Researcher: The target is a PIN domain from Thermoanaerobacter: MKKIYLDTSVISFLEAHDAPDKMEITRKWWNKGRLYSQIYISELTLREIQNCPEPKRSKLLKELSSINFGYIKINKAIKSLAEHYVSQNIIPVKYKDDALHIAIATLSNCDIILSWNFKHMVKLKTIREVNNINRQLGYKTINIMAPSELIEKEGSD

The starting minibinder is: DEEINKRFEELLKQAEKYLKELIESGDEEEALDLFVLLLEEYYKDHKESLSEENKKKYKDFMERAKEAIKKAAAQ

Co-folded model of the target and the binder:
């Protein structure tokens, strides 16, 4: 059973009526593919939800309340790895939270990061460079993909 | 309603875990805060489908959680 770490964007797109194609794909995965995976969120996910204005915050909490998930607390090792990704110019310092998501999933031994963040996370250069560092440090490699890519990999639904 | 009550009980079980951790160790206040918010949203959304036993469990848990969070903030 795969361990999947969700960034907040996946949850957000469950009600993204201004992006109906991504919303439909996200709902398809949420209602079917999710049931075959162990889902994880983190302390960073909580911070991002709490920073959302209403009504978005309540909608995200409602969606999250309907599923079972593991909760990951950020520790010193996670912070250090995220800082290392930034120091190696993989992710700009302004977007350090994206590096933190990757570090959380890596050190919690997740198999997949699921995200709609194509700017900094679902990006071939980012994935390659993060995994070079992960291998050098003796950590498990991580896959980072969008819901559309995960559904396609698991076959047509 | 059976699925709604089952999911409530699962969510409450997770929330009770973090309440226990806060009381015993002073740890996991942020996780408890999250699960309190999740439980509140679930209750608001499904209240009429919850059993009377689960409504009672909700109110009892929320009272204990609010008290524990107040104590932790005072430290």
């Amino acid at each position: 059973m795969k361990k999947i770490y969700l960034d907040t964007s996946v949850i957000s797109f469950l009600e993204a009526h201004d992006a109906p194609d991504k919303m439909e794909i996200t709902r398809k995965w949420w209602n079917k593919g999710r049931l075959y995976s162990q889902i994880y969120i983190s302390e960073l996910t909580l911070r991002e939800i709490q920073n959302c204005p209403e009504p978005k915050r309540s909608k995200l909490l409602k969606e999250l309340s309907s599923i079972n998930f593991g909760y990951i607390k950020i520790n010193k090792a996670i912070k250090s790895l995220a800082e290392h990704y930034v120091s190696q110019n993989i992710i700009p310092v302004k977007y350090k939270d994206d590096a933190l998501h990757i570090a959380i999933a890596t050190l919690s031994n997740c198999d997949i990061i699921l995200s709609w963040n194509f700017k900094h996370m679902v990006k071939l250069k980012t994935i390659r460079e993060v995994n070079n560092i992960n291998r050098q440090l003796g950590y498990k490699t991580i896959n980072i993909m969008a819901p559309s890519e995960l559904i396609e990999k698991e076959g047509s639904d | 309603d059976e699925e709604i009550n089952k999911r409530f009980e699962e969510l409450l079980k997770q929330a009770e875990k973090y309440l226990k951790e806060l009381i015993e160790s002073g740890d996991e206040e942020e996780a408890l805060d999250l699960f309190v918010l999740l439980l509140e949203e679930y209750y608001k959304d499904h209240k009429e489908s919850l059993s009377e036993e689960n409504k009672k469990k909700y109110k009892d848990f929320m009272e204990r959680a609010k008290e524990a969070i107040k104590k932790a903030a005072a430290q």

Modeller: None of these binders has been made or tested; all structures and binding effects are predictions.

Researcher: Does R7N+Q14R+L34Q+L38N give the binder better affinity than the starting design has?

Modeller: No, poorer predicted affinity, with no reliable pose. Binder L34 packs against target L46, F69 and Y71, and binder L38 against target L61, L64, S65 and F69. Polar amides probably suit this greasy surface badly, though the two peripheral mutations may contribute.

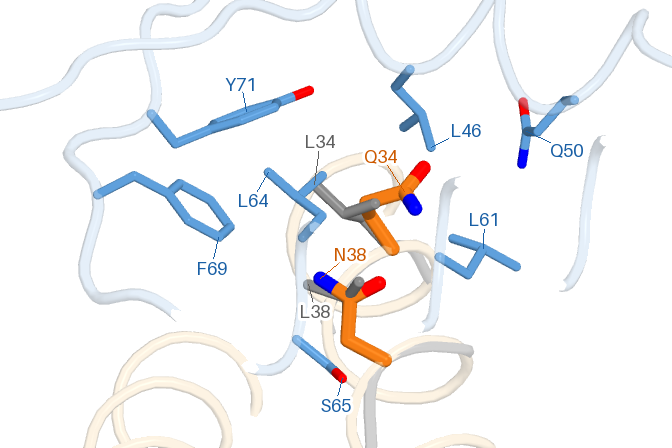
L38N and L34Q laid onto the earlier pose near target L46, L61 and F69, with old side chains gray, new ones orange and target residues blue. Dashes in these pictures mark polar contacts in a single prediction; a bond that most other predictions lack is treated as absent in the text.

Researcher: Is L34R+F35M an improvement or a regression?

Modeller: A predicted regression, with no settled placement. Arginine brings charge to the hydrophobic patch, while methionine removes the binder ring resting on target F69. Either could be responsible.

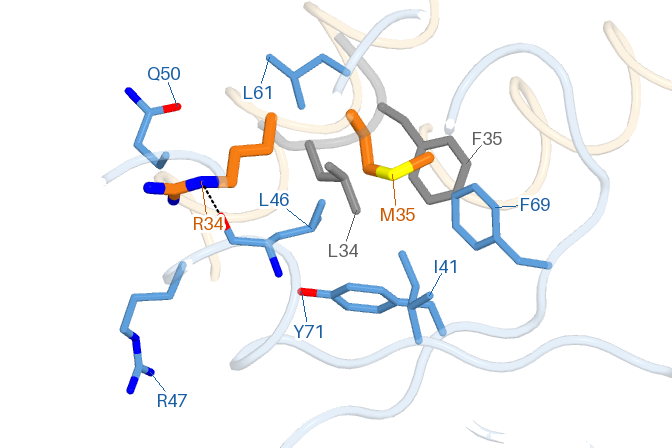
L34R and F35M near target L46, F69 and Y71.

Researcher: Does the binder bind better with R7K+E30R?

Modeller: No, about the same in the prediction. Binder R30 turns a like-charge pairing with target E43 into a salt bridge, but sits near target R47, perhaps trading one repulsion for another. Binder K7 packs on target S66 and hydrogen-bonds to the target's I67 backbone, where arginine only grazed.

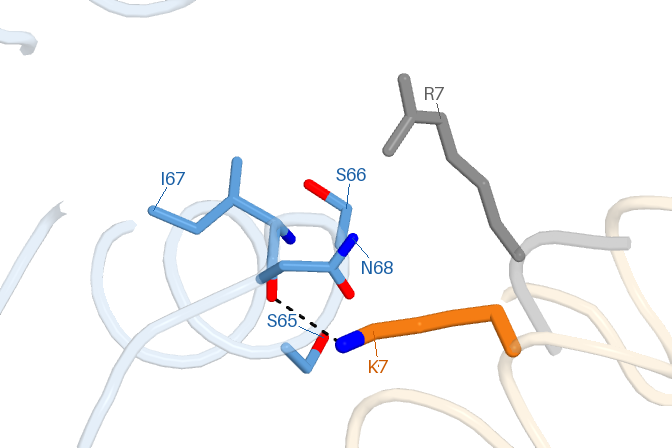
R7K beside target S66 and I67.

Researcher: Would Q14N+A31V+E41Y+D45H help or hurt?

Modeller: It is predicted to hurt, and the pose becomes uncertain. The variant enlarges binder A31 against target Y71, puts a bulky ring by target S58 and L61, and removes the acid paired with target K62. Their effects can't be separated.

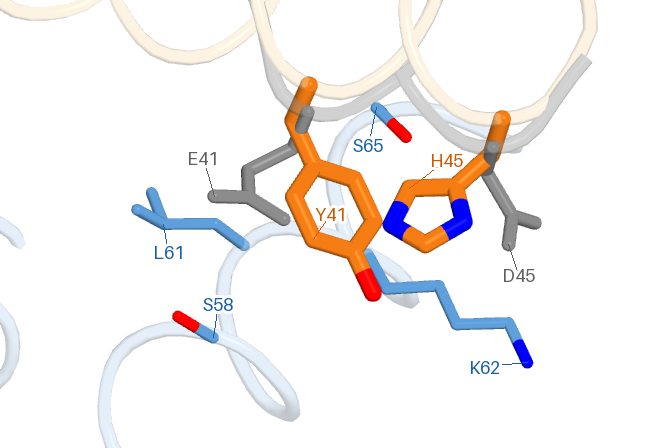
E41Y and D45H near target S58, L61 and K62.

Researcher: What affinity change is expected for Q14I+L38K?

Modeller: A predicted decrease, with no dependable pose. Binder Q14 only brushes target N68 and F69, so the likelier cause is lysine's charge landing among target L61, L64 and F69.

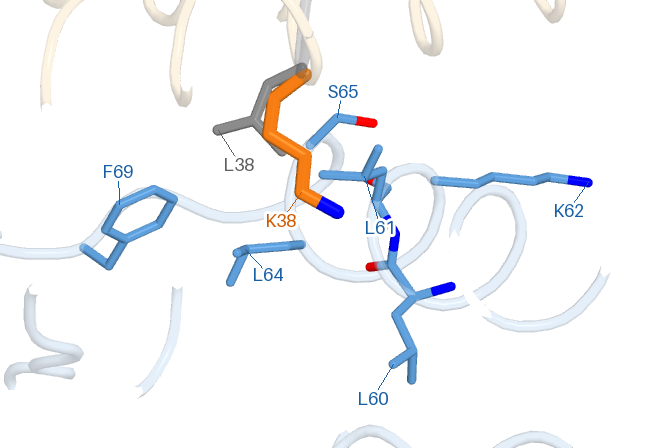
L38K laid onto the earlier pose, near target L61, L64 and F69.

Researcher: Does E10Y+Y42I give better affinity?

Modeller: No, about equal predicted affinity. Binder Y10 packs on target F69 and hydrogen-bonds to its backbone, but binder I42 lacks tyrosine's contact with target S65. Some packing on target S58 and K62 also goes, so gains and losses may cancel.

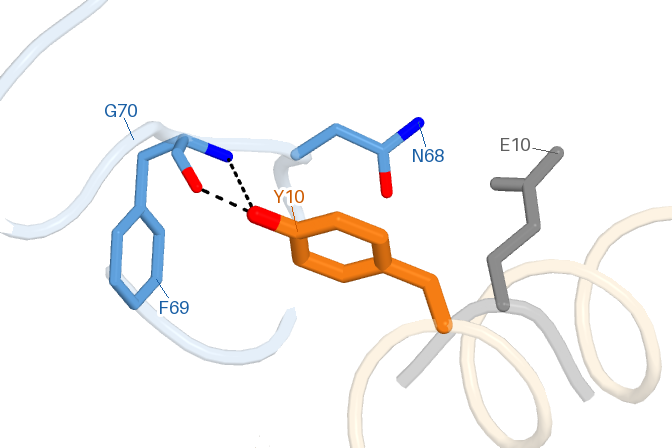
E10Y beside target N68 and F69.

Researcher: Is F35Y+L37Q an improvement or a regression?

Modeller: A predicted improvement, making this the best design so far. Binder Y35 still packs on target F69 and binder Q37 on target L61, so the local contacts don't explain it. A new salt bridge from binder D27 to target K73 may contribute.

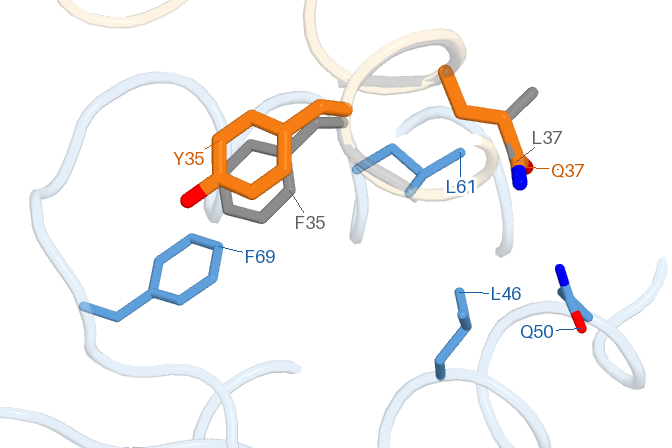
L37Q and F35Y near target L61 and F69.

Researcher: Building on that, does it bind better with Y18N+E28A+E30S+L34E?

Modeller: No, predicted binding is far worse, and no convincing pose emerges. Binder Y18 and E28 touch the target only lightly, and E30 sits by a like charge. I suspect L34E most, since burying a carboxylate against target L46, F69 and Y71 should be costly.

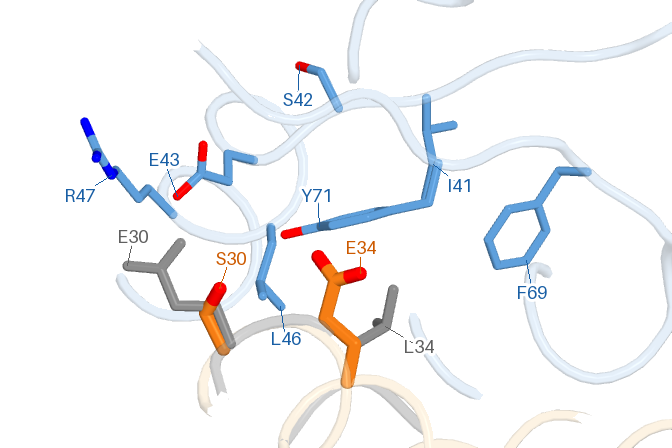
L34E and E30S laid onto the earlier pose, near target E43, L46 and Y71.

Researcher: Would Q37L+Y42F help or hurt?

Modeller: Neither, really, by the prediction. Binder L37 contacts target Q50 as well as L61, and binder F42 keeps the packing on target S65, suggesting the hydroxyl is dispensable. The bridge from binder D27 to target K73 disappears.

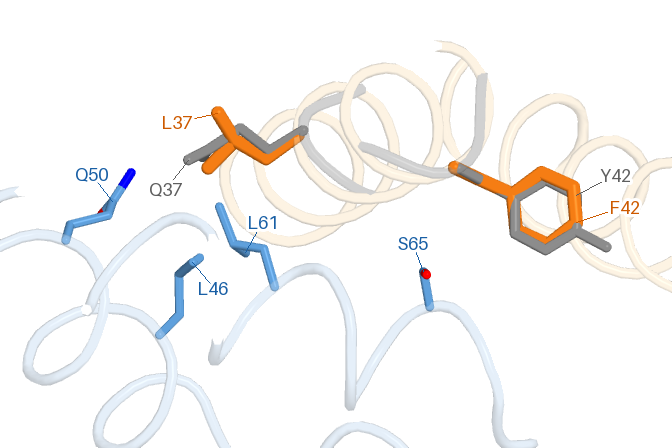
Q37L and Y42F near target Q50, L61 and S65.

Researcher: What is the expected affinity change for L34I+Y42Q?

Modeller: A large predicted decrease, without a trustworthy pose. Isoleucine is still hydrophobic, but branches closer to the backbone and may fit target L46, F69 and Y71 poorly. Glutamine also removes the ring on target S65, so shape at binder position 34 is only a suspect.

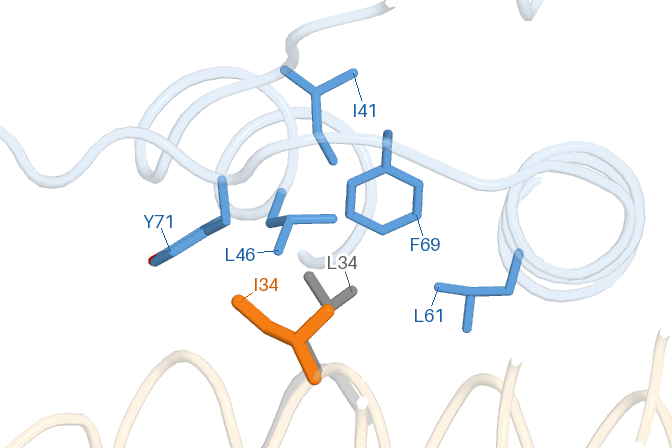
L34I near target L46, F69 and Y71.

Researcher: Does E10R+Y18F give better affinity than the best design so far?

Modeller: No, poorer predicted affinity, and the placement is unreliable. Binder E10 and Y18 merely skim target N68 and Y71, respectively, so their contacts offer little explanation.

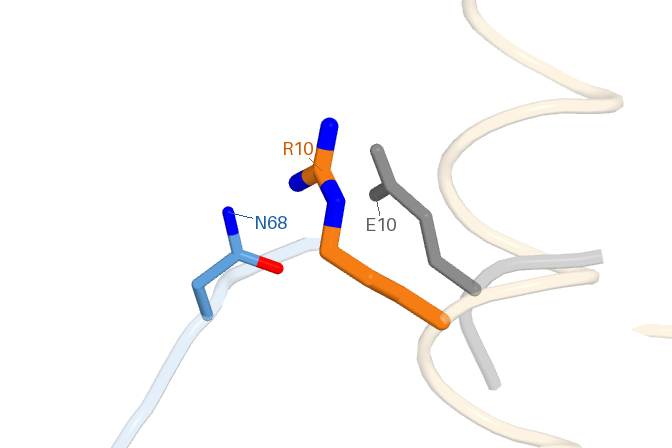
E10R beside target N68.

Researcher: Is E10R+E28D an improvement or a regression?

Modeller: A predicted regression. Binder R10 packs on target N68 and binder D28 forms a salt bridge with target K73. However, binder R7 trades backbone hydrogen bonds to target S65 and I67 for one to target S66, and stops packing on I67. That disturbance may outweigh the gains.

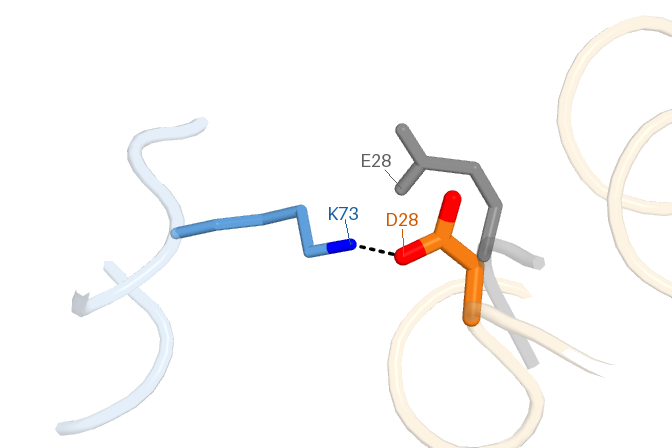
E28D beside target K73.

Researcher: Does it bind better with Y35F+L38Y+E41A+Y42L?

Modeller: No, far worse in the prediction, with no clear pose. Tyrosine may be too bulky for binder L38's place among target L61, L64 and F69, and alanine can't keep binder E41's hydrogen bond to target S58. The other two mutations could also matter.

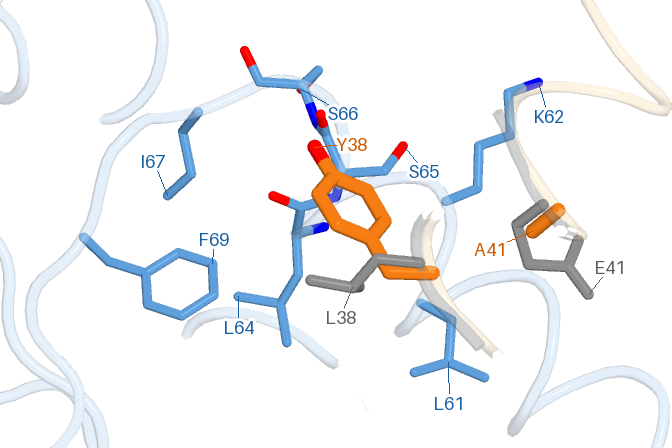
L38Y and E41A laid onto the earlier pose, near target L61, L64 and F69.

Researcher: Would E10L+E28D+E30R+L34F help or hurt?

Modeller: It is expected to hurt. Binder F34 additionally reaches target I41 and L64, while binder D28 and R30 form salt bridges with target K73 and E43, respectively. But R30 lies near target R47, binder D27 loses its bridge, and binder E41 loses its hydrogen bond to target S58. New contacts needn't mean a better fit.

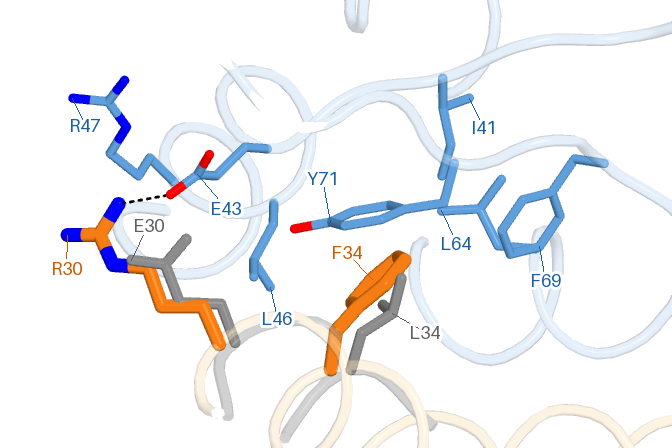
L34F and E30R near target I41, E43, R47 and F69.

Researcher: What affinity change is expected for E30S+E41Q?

Modeller: A large predicted increase, so this becomes the best design so far. Binder S30 removes the like-charge pairing with target E43 and hydrogen-bonds to both E43 and target Y71. Binder Q41 keeps the hydrogen bond to target S58 and adds packing on target K62, although binder D45 loses its salt bridge there. Neutral polar groups seem to suit these edges, but neither mutation can take sole credit.

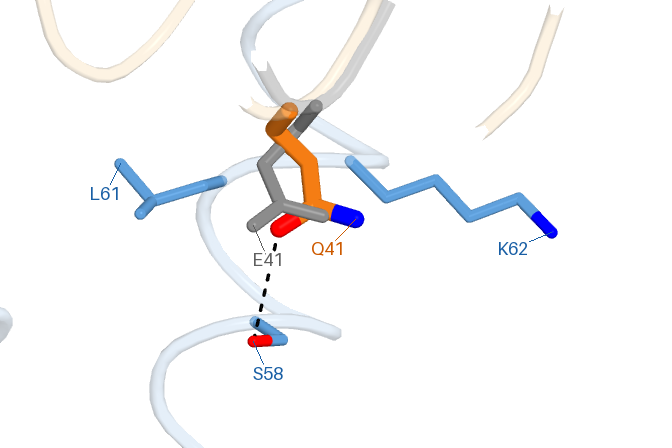
E41Q near target S58, L61 and K62.

Researcher: Does L11Y+S30M give better affinity than that design?

Modeller: No, much poorer predicted affinity, and the pose is in doubt. Methionine can't reproduce serine's hydrogen bonds to target E43 and Y71. Tyrosine also adds bulk where binder L11 just grazes target S65.

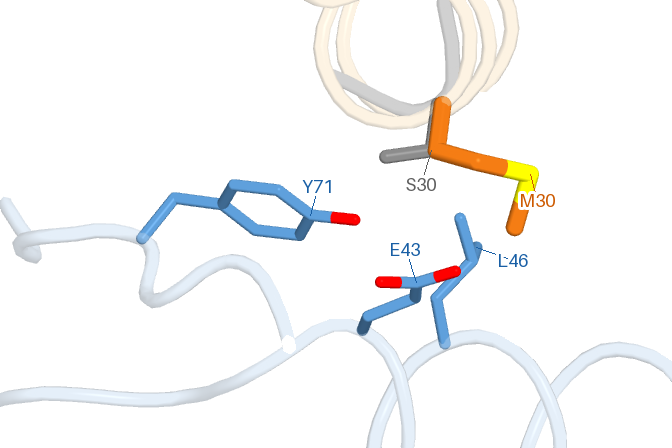
S30M near target E43, L46 and Y71.

Researcher: Is R7K+Q37L+K44D+K47D an improvement or a regression?

Modeller: A large predicted regression. Binder K7 keeps hydrogen bonds to target I67 and N68 but loses the one to the target's S65 backbone, and binder D33 loses its bond to target Q50. Binder L37 still packs on target L61. The new aspartates make no lasting target contact, so any effect of theirs is probably through overall charge or helix stability.

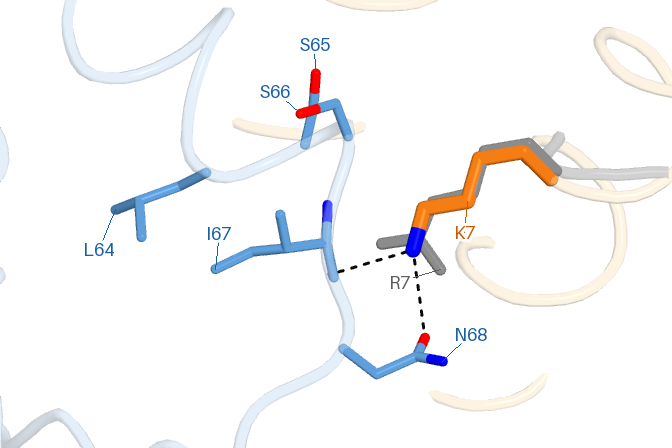
R7K near target S65, I67 and N68.

Researcher: Does it bind better with D27P+E28D+D33Y+L38R?

Modeller: No, predicted binding is far worse, with no credible pose. Arginine brings charge into binder L38's hydrophobic site. The variant also removes binder D27's salt bridge to target K73 and binder D33's hydrogen bond to target Q50, so several causes are plausible.

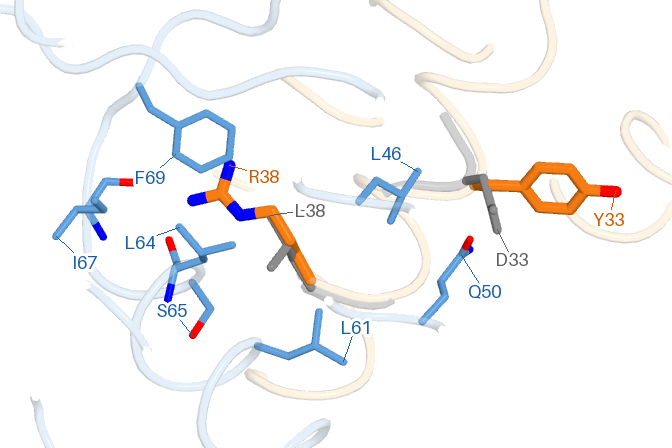
L38R and D33Y laid onto the earlier pose, near target Q50, L61 and F69.

Researcher: Would D33Q+Q37L+H46N+S49A help or hurt?

Modeller: It is predicted to help, and is carried forward. The contacts don't show why. Binder Q33 only brushes target L46 and Q50, giving up the hydrogen bond, and binder L37 packs on target L61 as glutamine did. Binder N46 and A49 have no lasting target contact, and binder D45 stops packing on target K62.

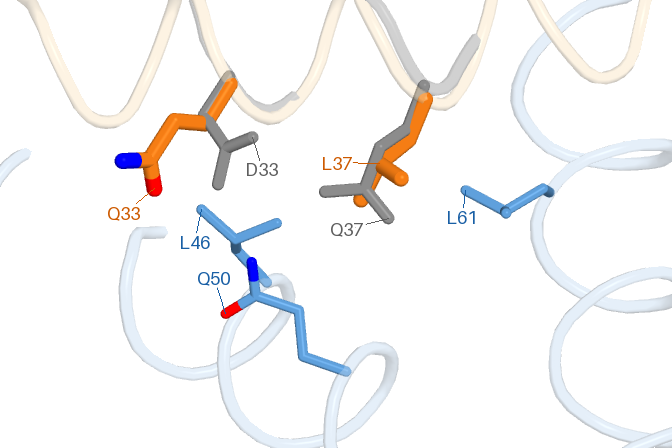
Q37L and D33Q near target L46, Q50 and L61.

Researcher: Which design is best overall?

Modeller: That one, predicted to bind far better than the start, with a confidently modelled interface. It carries E30S+D33Q+F35Y+E41Q+H46N+S49A, with position 37 back to leucine.

Its sequence is: DEEINKRFEELLKQAEKYLKELIESGDEESALQLYVLLLEQYYKDNKEALSEENKKKYKDFMERAKEAIKKAAAQ

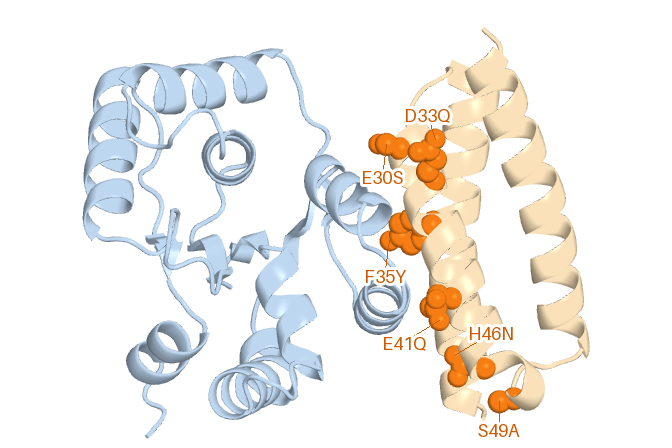
The final complex, target pale blue and binder pale orange, with side chains that differ from the start as orange spheres.

Researcher: What does this target want from a binder?

Modeller: The predictions favor a helix laying leucines 34 and 38 on the hydrophobic surface formed by target L46, L61, L64, F69 and Y71. Every variant replacing either fares worse, though always alongside other mutations. Around them, binder A31 packs on target Y71, Y35 on target F69 and Y42 on target S65. Position 42 appears more tolerant, and position 37 accepts leucine or glutamine against target L61.

At the edges, they favor neutral hydrogen bonders: serine at binder position 30 for target E43 and Y71, and glutamine at 41 for target S58. Binder R7 holds the backbone of target S65 and I67 and bonds to target N68, while binder E28 pairs with target K73.

They argue against charge, polar groups or changed shape at binder positions 34 and 38, and against assuming that an extra salt bridge will improve binding.